Target: Immunity protein 63 domain-containing protein, from Lactobacillales.

Target sequence: MFEIKFKVFSNAEIEANNLNGEYGYFYFSIDEDSYGVIISEEINDFSVSIYDWFFSFLSGLKILEDRNYVLINDIESFKIWIEIQRKDDCIYISKASGEKVDGGGLVRTEKILAIEYPYWKNKKIVWSNFRKEIINKATQYLLEISKLNSPGNINILEFKKLIEELS

Starting minibinder: NNGSYSAEERDALERLQVLIDQLYAALRAAVENGGTPEDFRAIIKEYMDKIMAVAREMKDKPVYRFMLTLIYRLLPRARNQ

Folding the sequences together gives this model.
């Protein structure tokens, strides 16, 4: 069972030209395996860009509509990638290790050389469940950040457009 | 970053990543077991002390600044308290 959880930091202050609610906890699991952590808001450690993680997953869904490989970059890590392969109506997701390459954004469509799997590999998810969980949780996140920002915020408009392109 | 560092520096980065992985695993276990904020703070302190020790081994090496950058990404955002 694939599940995403997140917690937007409600007391975070961000510079005026940024997105309110960008940061907090982001976590996902496939059965007993997982990535990220949700602890107490009092601790405030290990916050990540929830926006970037959802944008990466949504972008990955769009690519996987007609391709079979996505590699999500955890840009705040030394070596961590989330590798996603699609075969027919199934997703195979792995926590992978590999050296970061120059350039590139949050998502790649090609494997890196010398990729390794010292954690968990090829966890199977039904495609429709993978897609539904991402879109549903990203929509919940969109509603939360829409309450925290002006209607014209460019990051919100871009995020909304990506969800609409998938629906 | 990956092509410029010596074997010694790359080994230190690998050890740093292992400690970070262990920290996340310990935190996830504490959450599952109903841990308190004090439990989380104790775990974080223990692992951050070890992480900083690895970084200090490299204090005179080019990799040191990169290691500090990775470590600072684990800490609270400055504006978040």

All structures and effects on binding described here were computed, and none was tested experimentally.

The first mutant, Leu27Met, changed a residue in binder helix 1 that rested on target Phe46. In the model, it behaved as a binder equivalent to its parent, the starting design, and was not kept. Methionine held Phe46 and also reached target Ile39, an extra contact that apparently added little.

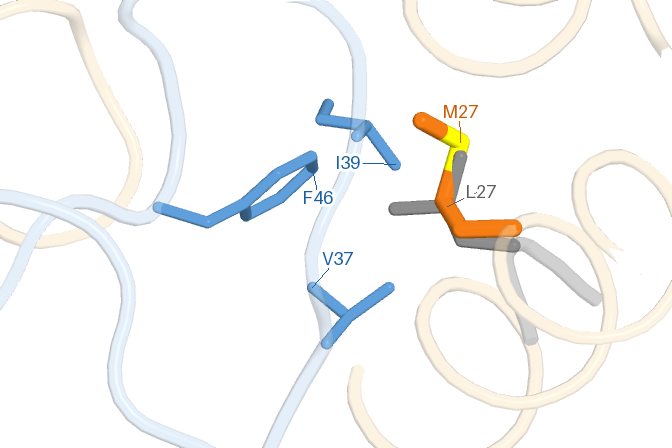
Leu27Met, with the old side chain in gray, the new in orange and target Val37, Ile39 and Phe46 in blue. These views use one predicted model apiece and draw its polar contacts as dashes; some don't hold up in repeat predictions, and the text doesn't count them.

Arg41Gly removed a helix 2 side chain that lay against target Ile43. The computed call was far worse, and the parent stayed. The mutant could not be placed reliably on the target. Glycine may have both given up the contact and loosened the helix.

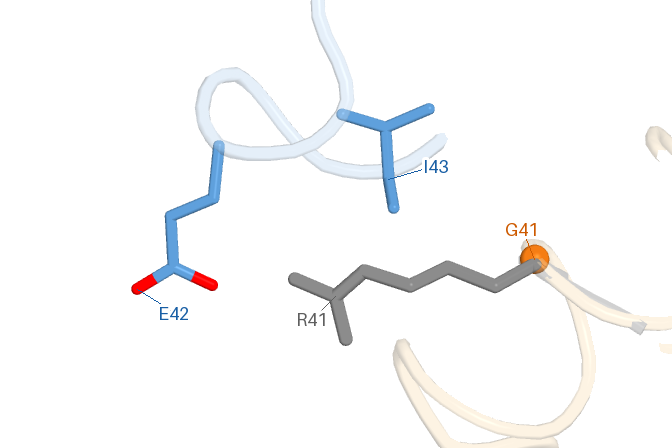
Arg41Gly beside target Glu42 and Ile43.

Leu27Tyr put an aromatic ring in place of the leucine on target Phe46. Our model suggested that this hindered recognition of the target, so leucine remained. No dependable pose emerged. Since methionine was tolerated, the site probably accommodated a flexible chain more easily than a bulky, polar-tipped ring.

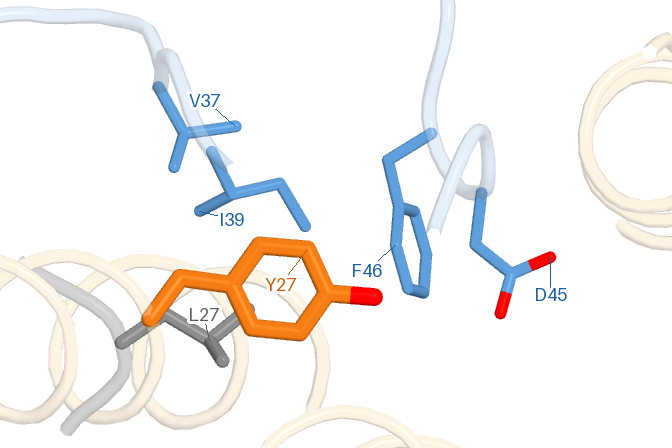
Leu27Tyr with target Val37, Ile39, Asp45 and Phe46.

Phe40Tyr added a hydroxyl to the helix 2 ring that touched target Ile39, Ser40 and Ile43. Against the target, this mutant was predicted to perform on par with the parent, and was set aside. Tyrosine lost Ser40 but kept both isoleucines, suggesting that the nonpolar contacts mattered more.

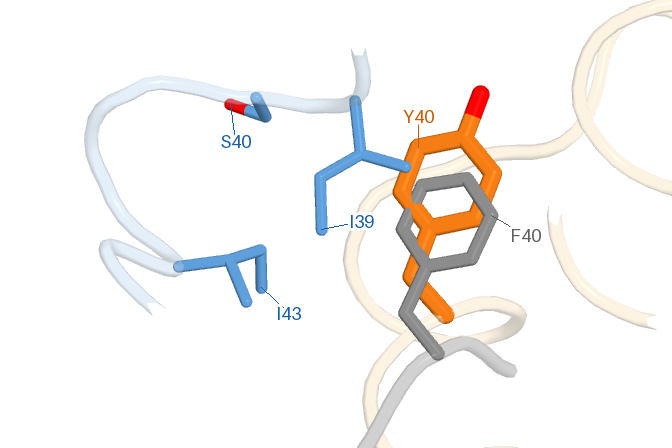
Phe40Tyr with target Ile39, Ser40 and Ile43.

Arg79Lys altered a helix 4 residue that only grazed target Glu15. Predicted affinity was retained, and the parent stood. Lysine settled against target Phe9; preserving the charge at a lightly engaged position probably left little to gain or lose.

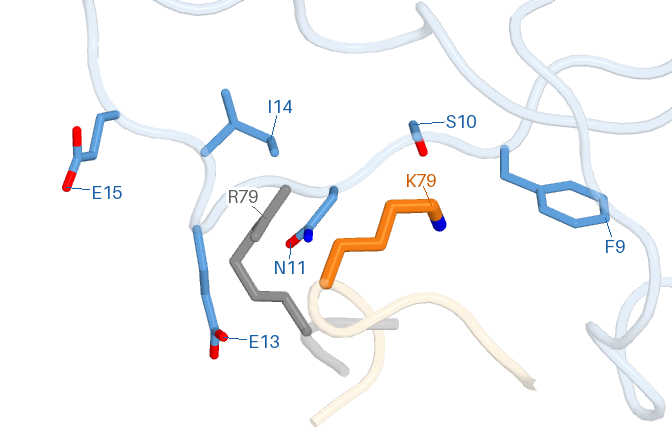
Arg79Lys near target Phe9, Glu13 and Glu15.

Ile20Leu reshaped a helix 1 side chain that had no consistent contact with the target. The mutant behaved as a greatly improved binder in the model and became the parent. Leucine reached target Phe46 and Phe78. Binder Leu16 also met Phe78, binder Gln17 hydrogen-bonded to that residue's backbone, and binder Arg10 touched target Glu99, although binder Arg73 left target Glu76. Leucine branches farther from the backbone than isoleucine and suits a helix better, which may have seated this whole stretch against the target's aromatic rings.

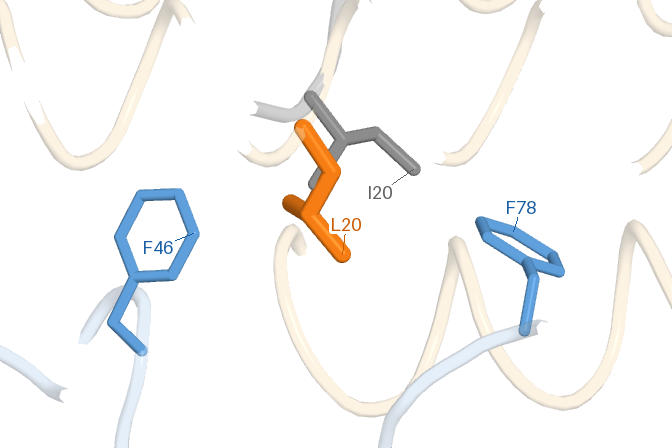
Ile20Leu with target Phe46 and Phe78.

Met67Phe enlarged a helix 3 residue that just brushed target Phe78. The model's call was worse, and methionine was kept. The new ring did press on Phe78, but binder Asp21 lost a salt bridge to target Lys95, binder Arg28 a hydrogen bond to target Ser34, and binder Leu75 its contact with target Asp45. The rigid bulk may have shifted the binder.

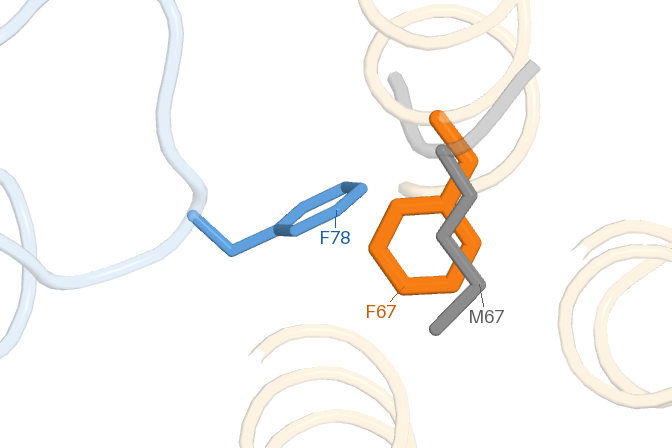
Met67Phe beside target Phe78.

Gln17Ile replaced a helix 1 glutamine that hydrogen-bonded to the backbone of target Phe78 and Lys79 and lay against both residues and Ile80. Our model suggested that the mutation severely hindered recognition, and it was dropped. The bound arrangement was uncertain. Isoleucine's side chain cannot form hydrogen bonds, so it probably left that target backbone without a partner.

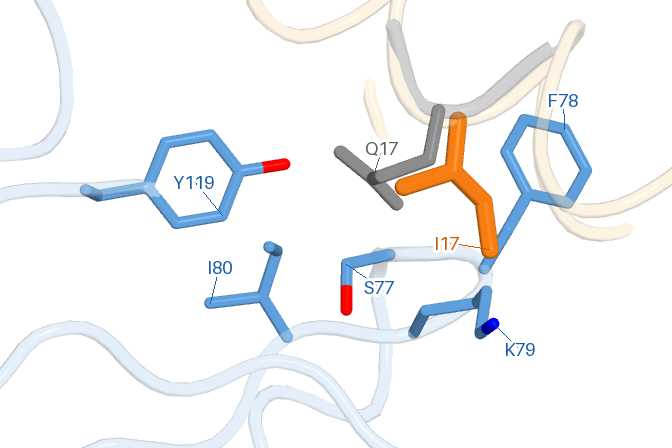
Gln17Ile laid onto the parent's pose, with target Phe78, Lys79 and Ile80.

Ser4Glu placed a charge in the binder's N-terminal loop, where serine made no lasting target contact. The mutant's computed performance matched the parent's, and it was not adopted. Glutamate found no stable partner either, which likely explained the indifference.

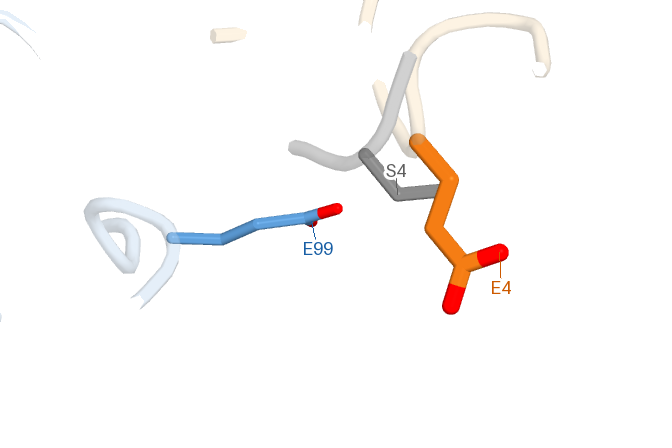
Ser4Glu with target Glu99.

Gln17Asp substituted a shorter, acidic residue for the glutamine bonded to the backbone of target Phe78 and Lys79. Modeled affinity was about unchanged, and glutamine stayed. Aspartate preserved hydrogen bonding to both residues, probably the key requirement here. Other shifts seemed to cancel: binder Met67, for example, gained target Phe78, while binder Leu20 lost target Phe46.

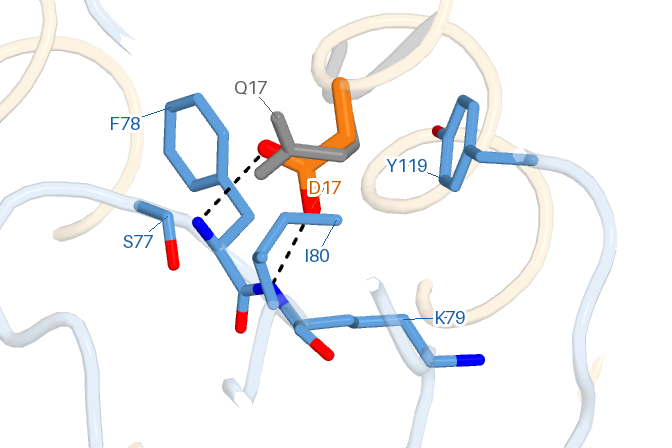
Gln17Asp with target Phe78, Lys79 and Ile80.

Leu20Pro exchanged the helix 1 leucine that spanned target Phe46 and Phe78. It behaved as a badly compromised binder in the prediction and was discarded. The model settled on no trustworthy pose. Proline probably distorted the helix as well as withdrawing the side chain from both rings.

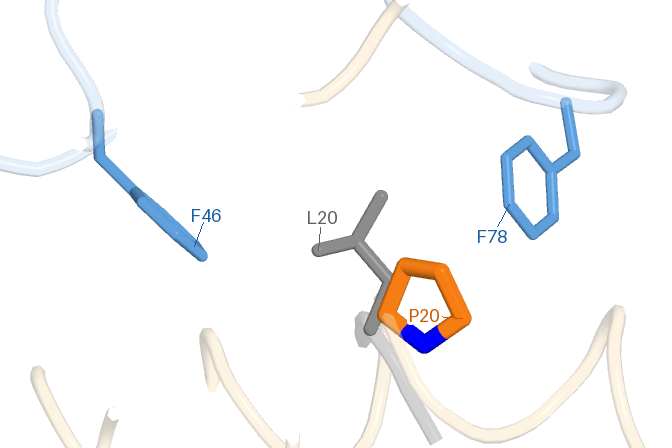
Leu20Pro with target Phe46 and Phe78.

Arg77Met neutralized a helix 4 residue that formed a salt bridge with target Asp45 and a hydrogen bond to the backbone of target Ile43. The predicted call was no real difference, leaving the parent in place. Methionine merely skimmed Asp45, so the arginine's polar contacts appeared dispensable.

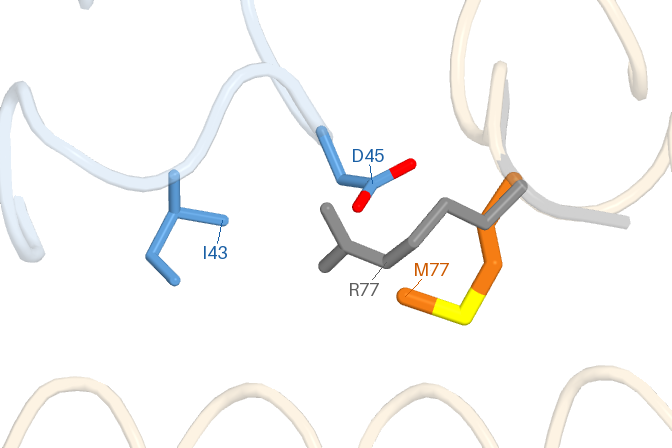
Arg77Met with target Ile43 and Asp45.

Arg77Glu reversed the charge of that same arginine, the partner of target Ile43 and Asp45. Our model suggested that this enhanced recognition, and the mutant became the parent, with Leu20 carried along. Glutamate hardly met Asp45, and binder Pro37 and Arg41 lost their contacts with target Glu42, including a salt bridge. These contacts did not explain the gain. Nor did removal of the positive charge alone, given the result with methionine.

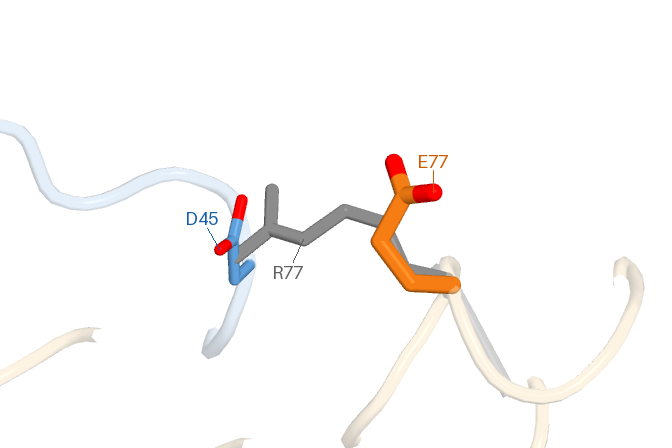
Arg77Glu near target Asp45, with the old binder laid onto the new pose.

Arg10Pro changed a residue early in helix 1 that leaned on target Glu99. The mutant was predicted to perform level with the parent and was not carried forward. Proline had no persistent target contact, while binder Ile44 picked up target Ile43. Proline is often tolerated near the start of a helix, which may have applied here.

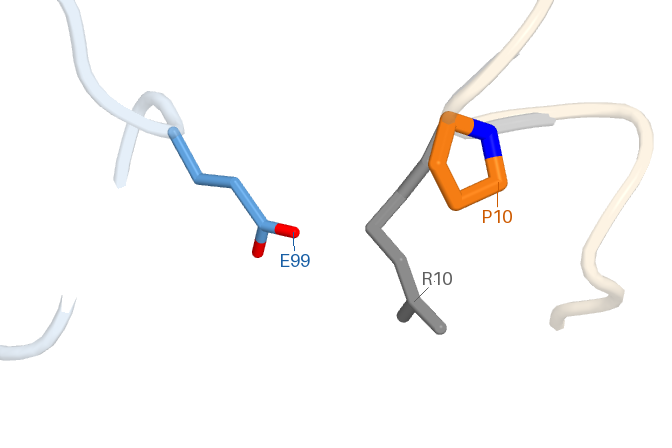
Arg10Pro with target Glu99.

Gln17Tyr introduced a large ring where glutamine engaged target Phe78, Lys79 and Ile80. Predicted affinity was sharply diminished, and the parent was retained. Tyrosine touched target Ser77 and Phe78 and still bonded to the Phe78 backbone, but no longer to that of Lys79. Binder Leu16 and Leu20 both came off Phe78, suggesting that the ring wedged helix 1 away.

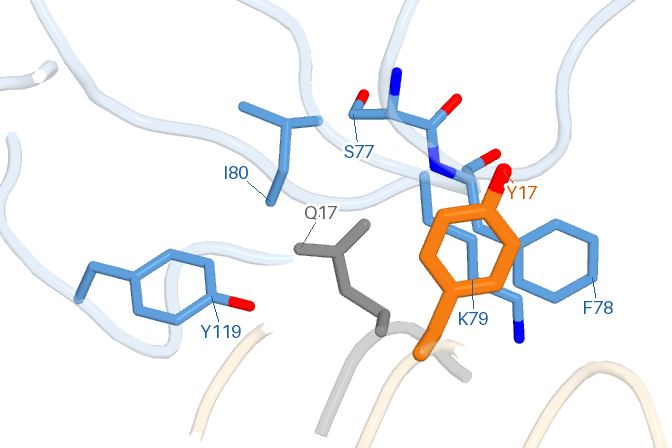
Gln17Tyr with target Ser77, Phe78, Lys79 and Ile80.

Leu70Val shortened a helix 3 side chain that sat against target Glu76, Ser77 and Phe78. It behaved as an improved binder in the model and was kept. Valine touched the same residues, and binder Phe66 gained contact with Phe78. The smaller side chain may have let helix 3 close more snugly on that ring.

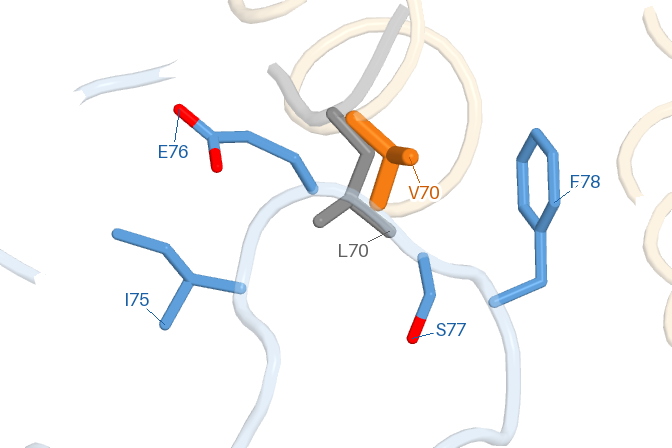
Leu70Val with target Ile75, Glu76, Ser77 and Phe78.

The best design overall was Ile20Leu+Leu70Val+Arg77Glu. It was predicted to bind far better than the start, with a confidently modeled interface.

Final sequence: NNGSYSAEERDALERLQVLLDQLYAALRAAVENGGTPEDFRAIIKEYMDKIMAVAREMKDKPVYRFMLTVIYRLLPEARNQ

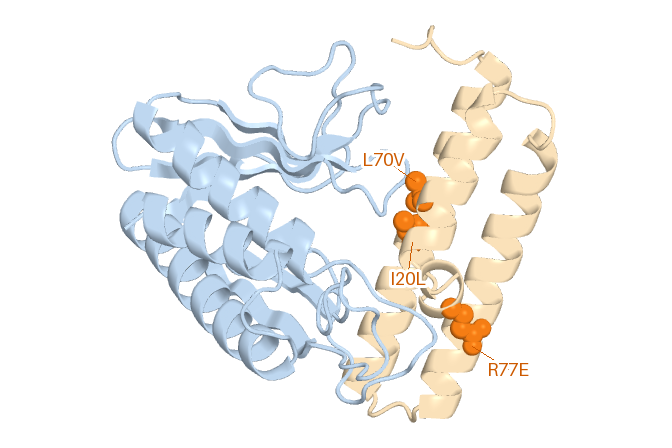
The final complex, with the target in pale blue, the binder in pale orange and the side chains of Ile20Leu+Leu70Val+Arg77Glu as orange spheres.

The predictions favored closely fitted nonpolar side chains around target Phe78 and Phe46. In the final model, binder Leu13, Leu16, Leu20, Ile51, Phe66, Val70 and Ile71 surrounded Phe78, while binder Leu23, Tyr24, Leu27, Ile44, Leu74 and Pro76 covered Phe46. Among the positions varied, shape seemed to count for more than bulk: leucine was preferred at binder position 20 and valine at 70, with leucine or methionine acceptable at 27 and phenylalanine or tyrosine at 40.

At the binder's polar sites, the predictions favored glutamine or aspartate at 17, bonded to the backbone of target Phe78 and Lys79. They also favored arginine over glycine at 41, where it ended up paired with target Asp45, and glutamate at 77 for reasons that remained unclear. Binder positions 4, 10 and 79 tolerated the substitutions tried. The changes to avoid, on this computed evidence, were isoleucine or tyrosine at 17, proline at 20, tyrosine at 27, glycine at 41 and phenylalanine at 67.